# Antibody Fv designs against a heavy metal transporter

The starting design is an antibody Fv set against a heavy metal transporter from the Terrabacteria group, possibly a single domain of it.

Target: MRKIARIENLDCAVCAAKLEKAISDIAGVNAASLNFISQRLSLDINDAEYASAVEKIHKVAKKLEPDCVIKGL

Starting design: VH: EVQLVESGGGLVQPGGSLRLSCAASGFTFSSSDMSWVRQAPGKGLEWVSLIRARRGTTYYADSVKGRFTISRDNSKNTLYLQMNSLRAEDTAVYYCARYKIIEDGSYFDVWGQGTLVTVSS VL: DIQMTQSPSSLSASVGDRVTITCQASQDINSELNWYQQKPGKAPKLLIYDASKLQTGVPSRFSGSGSGTDFTFTISSLQPEDIATYYCQQDDALPITFGQGTKVEIK

Numbering runs sequentially along each chain. H: and L: mark the binder's heavy and light chains, and unprefixed residues are the target's. All structures and binding effects here are computed, not measured.

The Fv surrounds the target segment from Asn35 to Arg40. H:Tyr99 and L:Leu94 lie against Ile37, while L:Glu32 and L:Asp50 form salt bridges with Arg40. CDR-H2 reaches Asn9 and Asp11, and the CDR-H3 backbone meets Arg6.

## H:Y99R/H:G105D

In CDR-H3, H:Tyr99 packs against Ile37 and the H:Gly105 backbone hydrogen-bonds to Arg6. The variant brings a large loss in predicted affinity. No reliable pose emerges. Arginine may suit nonpolar Ile37 poorly, or the loop may need glycine's flexibility.

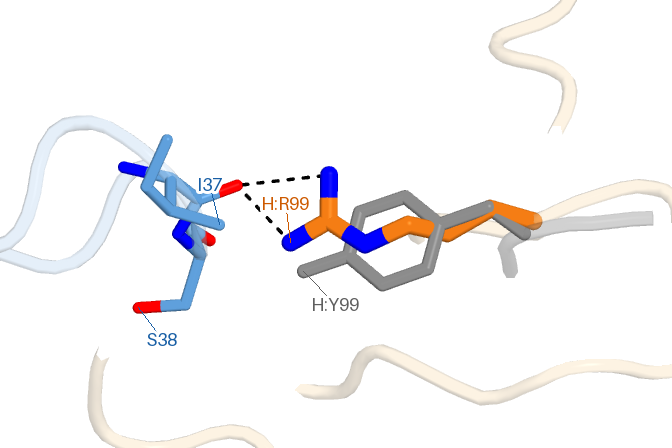
H:Y99R near Ile37 and Ser38, with the old side chain gray, the new one orange and target residues blue. The close-ups each come from a single predicted structure, whose polar contacts are dashed; the discussion ignores those that don't recur across predictions.

## L:D92N

L:Asp92 in CDR-L3 hydrogen-bonds to Asn35 through its backbone. With L:D92N, the binder likely ranks above the starting design. That bond persists, so contacts do not explain the gain, though shedding a charge may help. The substitution carries forward.

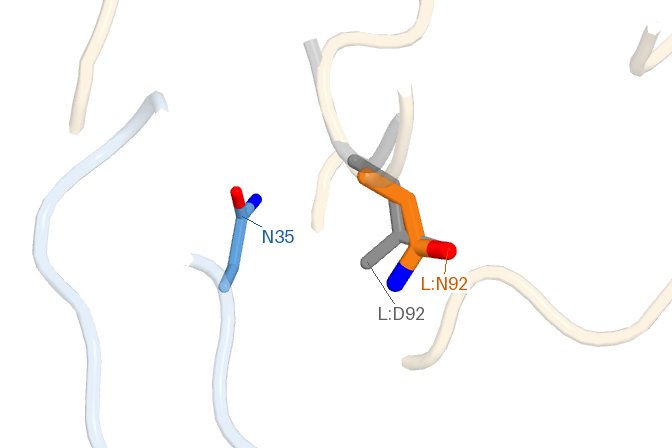
L:D92N beside Asn35.

## L:N92M/L:L94I

L:Asn92 holds that backbone bond, and L:Leu94 rests on Ile37. Should the binder carry both substitutions, its affinity is expected to fall sharply. Its placement becomes uncertain. Methionine removes a polar side chain, and isoleucine's branching may distort the fit.

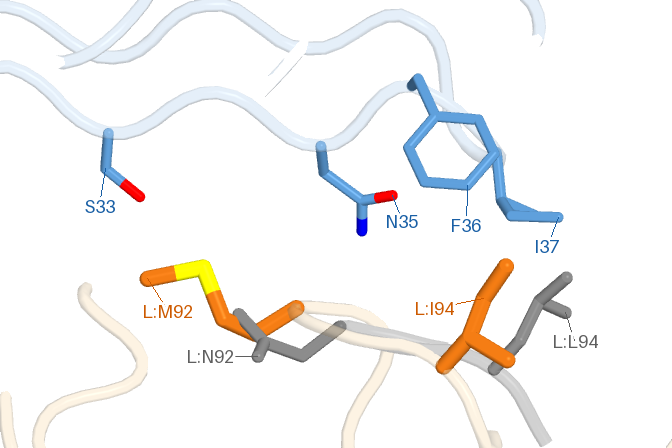
L:N92M/L:L94I near Asn35, Phe36 and Ile37.

## H:S106V/L:E32F

H:Ser106 packs against Ser38. L:Glu32 in CDR-L1 hydrogen-bonds to Asn35 and Ser38 and lies against Arg40. This binder is a weaker predicted hit than the best design so far.

H:Val106 contacts Ser38 and Arg40, and L:Phe32 contacts Ile4 and Arg40. Arg40 swaps its salt bridge from L:Asp50 to L:Asp91, and H:Arg55 stops packing on Asn9. The added nonpolar contact may not repay these disturbances.

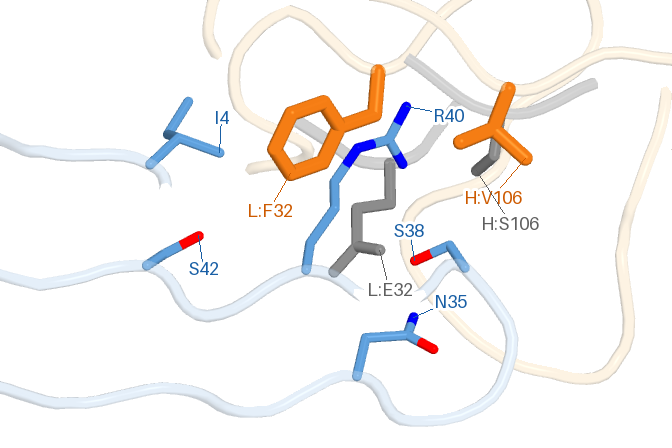
H:S106V/L:E32F among Ile4, Asn35, Ser38 and Arg40.

## H:I101P/H:S106K/L:N92D/L:L94P

H:Ile101 contacts Ser38 and Gln39, H:Ser106 contacts Ser38, L:Asn92 bonds to Asn35, and L:Leu94 meets Ile37. The resulting design is modelled as a much looser binder than the best so far. It has no dependable pose, perhaps because the prolines reshape both CDR3 loops.

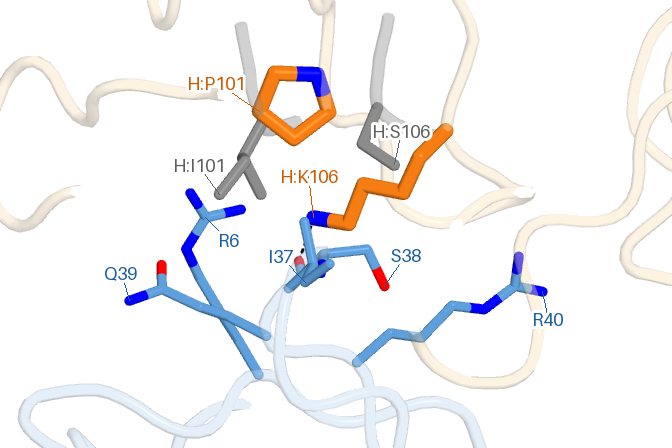
H:S106K/H:I101P near Ser38, Gln39 and Arg40.

## H:D104G/H:S106D/L:N30Y/L:D91N

H:Asp104 grazes Arg40 and H:Ser106 sits against Ser38. L:Asn30 hydrogen-bonds to Ser33, as the L:Asp91 backbone does to Asn35. Predicted affinity drops steeply. The complex is poorly defined, and rearranging charges near Arg40 is one possible cause.

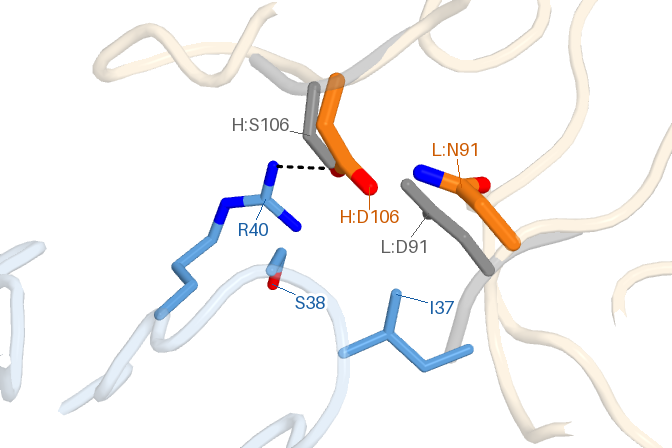
H:S106D/L:D91N near Ile37, Ser38 and Arg40.

## L:E32F/L:L94Y

L:Glu32 bonds to Asn35 and Ser38, and L:Leu94 covers Ile37. With these substitutions, the binder likely ranks far below the best design so far. No settled pose results. Since L:Phe32 allowed one earlier, suspicion falls on tyrosine crowding Ile37.

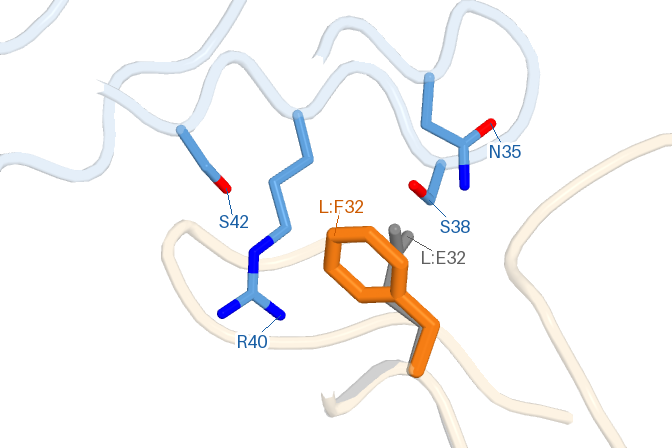
L:E32F, overlaid on the earlier design's pose, near Asn35, Ser38 and Arg40.

## H:R55F/L:N30D/L:D50E/L:L94G

H:Arg55 in CDR-H2 bonds to the Asn9 backbone and pairs with Asp11. L:Asn30 meets Ser33, L:Asp50 pairs with Arg40, and L:Leu94 touches Ile37. Should the binder carry this set, its computed affinity falls heavily. Its position is unresolved. Phenylalanine cannot form a salt bridge and glycine offers Ile37 no side chain, so either could contribute.

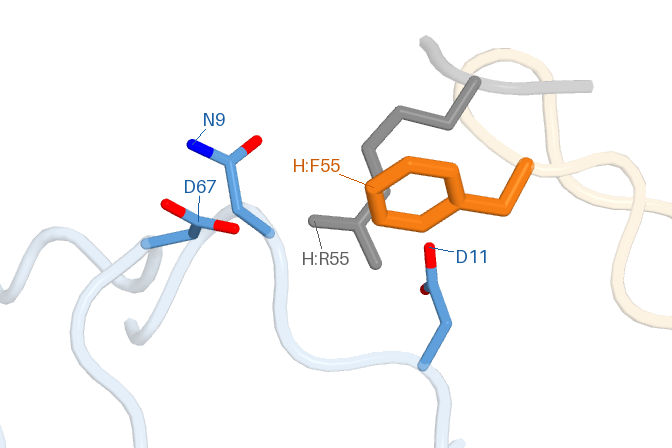
H:R55F near Asn9, Asp11 and Asp67.

## H:Y99K/L:L94A

H:Tyr99 and L:Leu94 both press on Ile37. This binder is a far weaker predicted hit than the best design so far. No convincing pose remains, plausibly because a charged group and a small methyl cannot enclose Ile37.

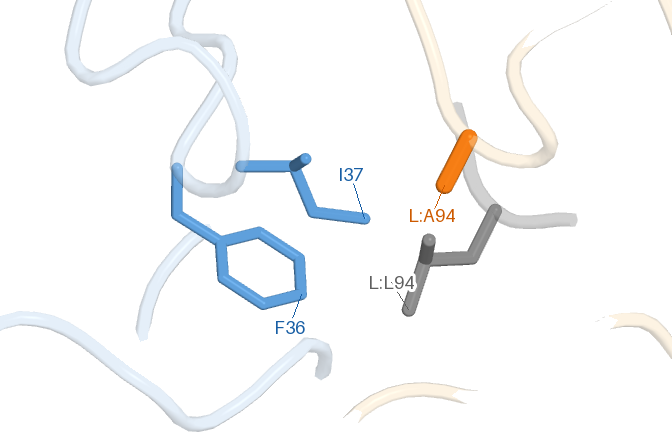
L:L94A beside Phe36 and Ile37.

## L:I96E

L:Ile96 in CDR-L3 only brushes Ile37. The substitution gives a much looser modelled binder than the best design so far, with no trustworthy pose. Here one change suffices: a carboxylate may be costly beside Ile37, or may disturb packing within the Fv.

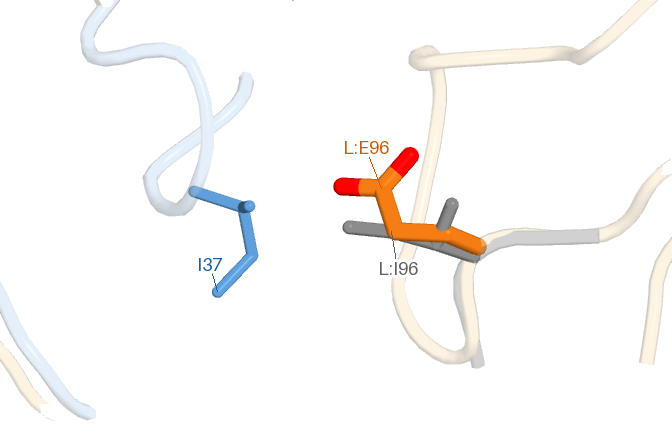
L:I96E, overlaid on the earlier design's pose, near Ile37.

## H:I101S/L:S31Q

H:Ile101 lies against Ser38 and Gln39, and L:Ser31 hydrogen-bonds to Arg40. Predicted affinity is about level, and the best design so far stays.

H:Ser101 bonds to the Ser38 backbone and, through its own backbone, to Arg6. L:Gln31 makes no lasting contact, L:Glu32 stops packing on Arg40, and positive L:Lys53 approaches that arginine. Gains and losses may cancel.

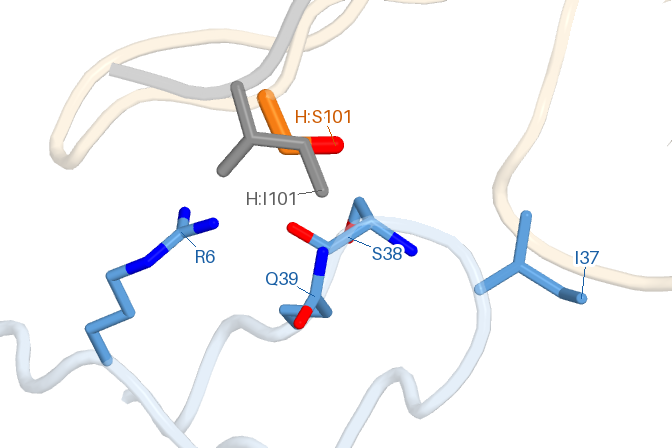
H:I101S near Arg6, Ser38 and Gln39.

## H:R55K/H:I101V/L:N30E/L:S31N

H:Arg55 engages Asn9 and Asp11, and H:Ile101 contacts Ser38 and Gln39. L:Asn30 bonds to Ser33, and L:Ser31 to Arg40. With these substitutions, the binder likely ranks far below the best design so far.

H:Lys55 only skims Asp11 and Asp67, H:Val101 keeps just Gln39, L:Glu30 bonds to Ser42, and L:Asn31 hardly reaches Arg40. The interface seems to loosen in several places at once.

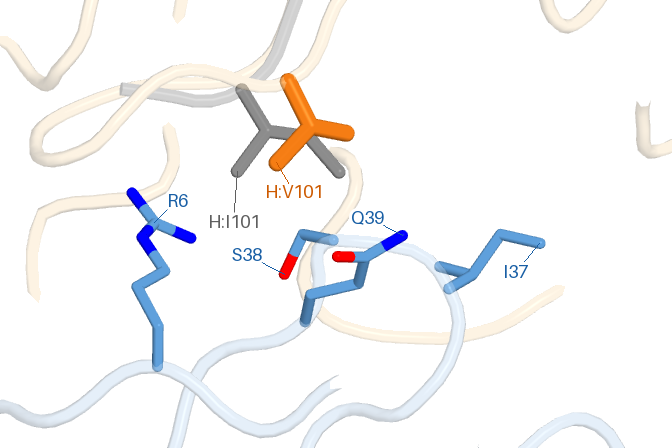
H:I101V near Ser38 and Gln39.

## H:R55K/L:E32Y

H:Arg55 again starts on Asn9 and Asp11, and L:Glu32 on Asn35, Ser38 and Arg40. Should the binder carry this pair, its affinity is expected to rise. Both carry forward.

H:Lys55 packs on Asn9, and L:Tyr32 on Asn35 and Arg40. The L:Asn92 bond to Asn35 and an H:Tyr59 contact with Ile37 disappear. A ring against arginine may outweigh the lost polar bonds, though neither substitution is tested alone.

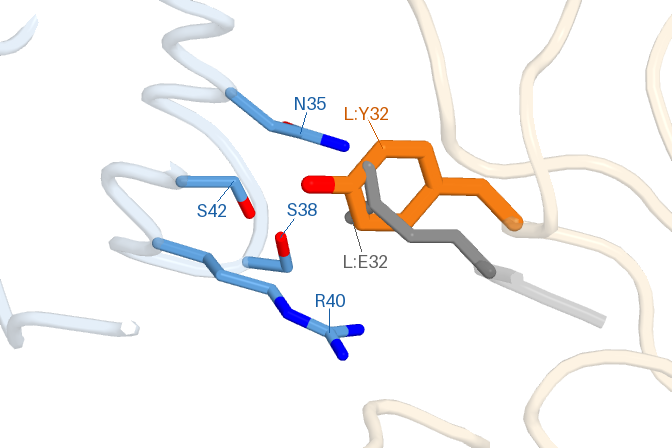
L:E32Y near Asn35, Ser38 and Arg40.

## H:K55R/L:N30S/L:Y32F/L:N92D

H:Lys55 contacts Asn9, and L:Tyr32 contacts Asn35 and Arg40. L:Asn30 lightly touches Ser33, as L:Asn92 does Asn35 and Ile37. This binder is a much weaker predicted hit than the best design so far. Its pose is uncertain. Losing the tyrosine hydroxyl or restoring the L:Asp92 charge may contribute.

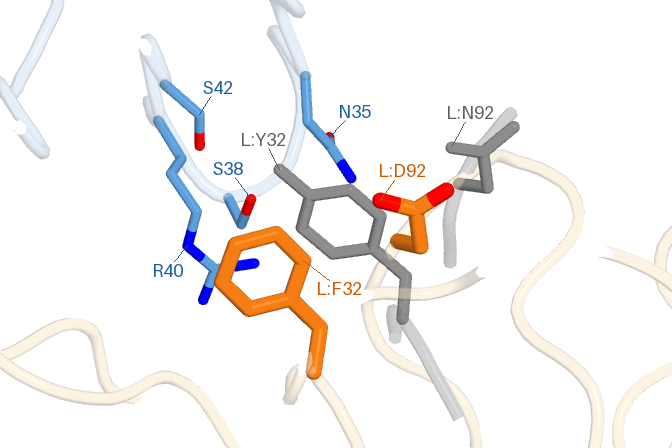
L:Y32F/L:N92D near Asn35, Ser38 and Arg40.

## H:I101T/H:E103P/L:N30R/L:A93H

H:Ile101 packs against Ser38 and Gln39. The others make only glancing contact: H:Glu103 with Ile4 and Arg40, L:Asn30 with Ser33, and L:Ala93 with Ile37. The resulting design is modelled as a tighter binder than the best so far, and all four carry forward.

H:Thr101 keeps Ser38 and hydrogen-bonds to Arg6 and Gln39, while the H:Pro103 backbone bonds to Arg40. L:Arg30 forms a salt bridge with Glu20 and bonds to Ser33 and the Leu34 backbone. L:His93 remains peripheral. The added polar contacts plausibly explain the gain, but credit cannot be divided.

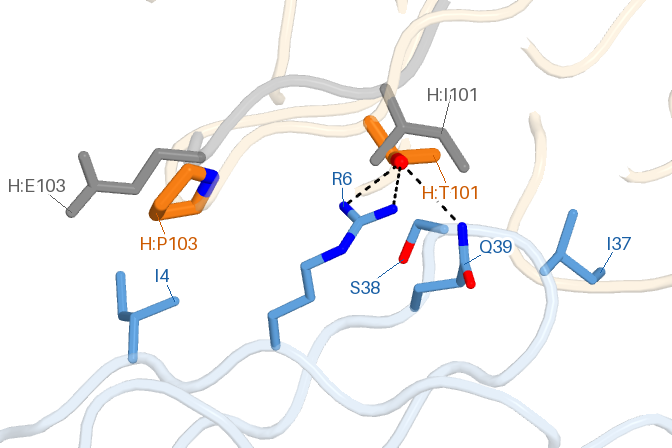
H:I101T/H:E103P near Arg6, Ser38 and Gln39.

## The final design

The best design overall carries H:R55K/H:I101T/H:E103P/L:N30R/L:E32Y/L:D92N/L:A93H. It is predicted to bind far better than the start, with a confidently modelled interface.

Final design: VH: EVQLVESGGGLVQPGGSLRLSCAASGFTFSSSDMSWVRQAPGKGLEWVSLIRARKGTTYYADSVKGRFTISRDNSKNTLYLQMNSLRAEDTAVYYCARYKTIPDGSYFDVWGQGTLVTVSS VL: DIQMTQSPSSLSASVGDRVTITCQASQDIRSYLNWYQQKPGKAPKLLIYDASKLQTGVPSRFSGSGSGTDFTFTISSLQPEDIATYYCQQDNHLPITFGQGTKVEIK

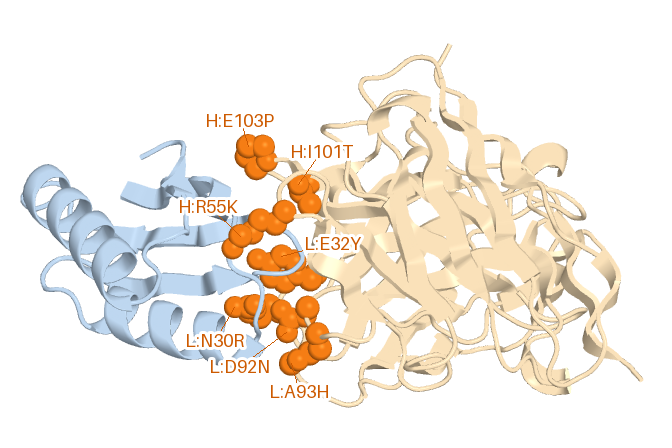
The final complex, with the target pale blue, the binder pale orange and side chains that differ from the start as orange spheres.

## What the target wants

The predictions favor nonpolar cover for Ile37 from H:Tyr99 and L:Leu94, with L:Ile96 nearby. Around it they favor groups that can hydrogen-bond: H:Thr101 toward Arg6 and Gln39, H:Arg52 toward the Phe36 and Ile37 backbone, and H:Thr57 and H:Tyr59 toward Asp11. Small H:Ser106 fits against Ser38.

Arg40 is served by aromatic L:Tyr32 and acidic L:Asp50. At the edges, basic L:Arg30 and H:Lys55 pair with Glu20 and Asp67. Neutral L:Asn92 is preferred to aspartate.

The predictions argue against charge beside Ile37. Every design that replaces H:Tyr99, L:Leu94 or H:Ser106, or uses L:Phe32, also fares worse, although each includes other substitutions.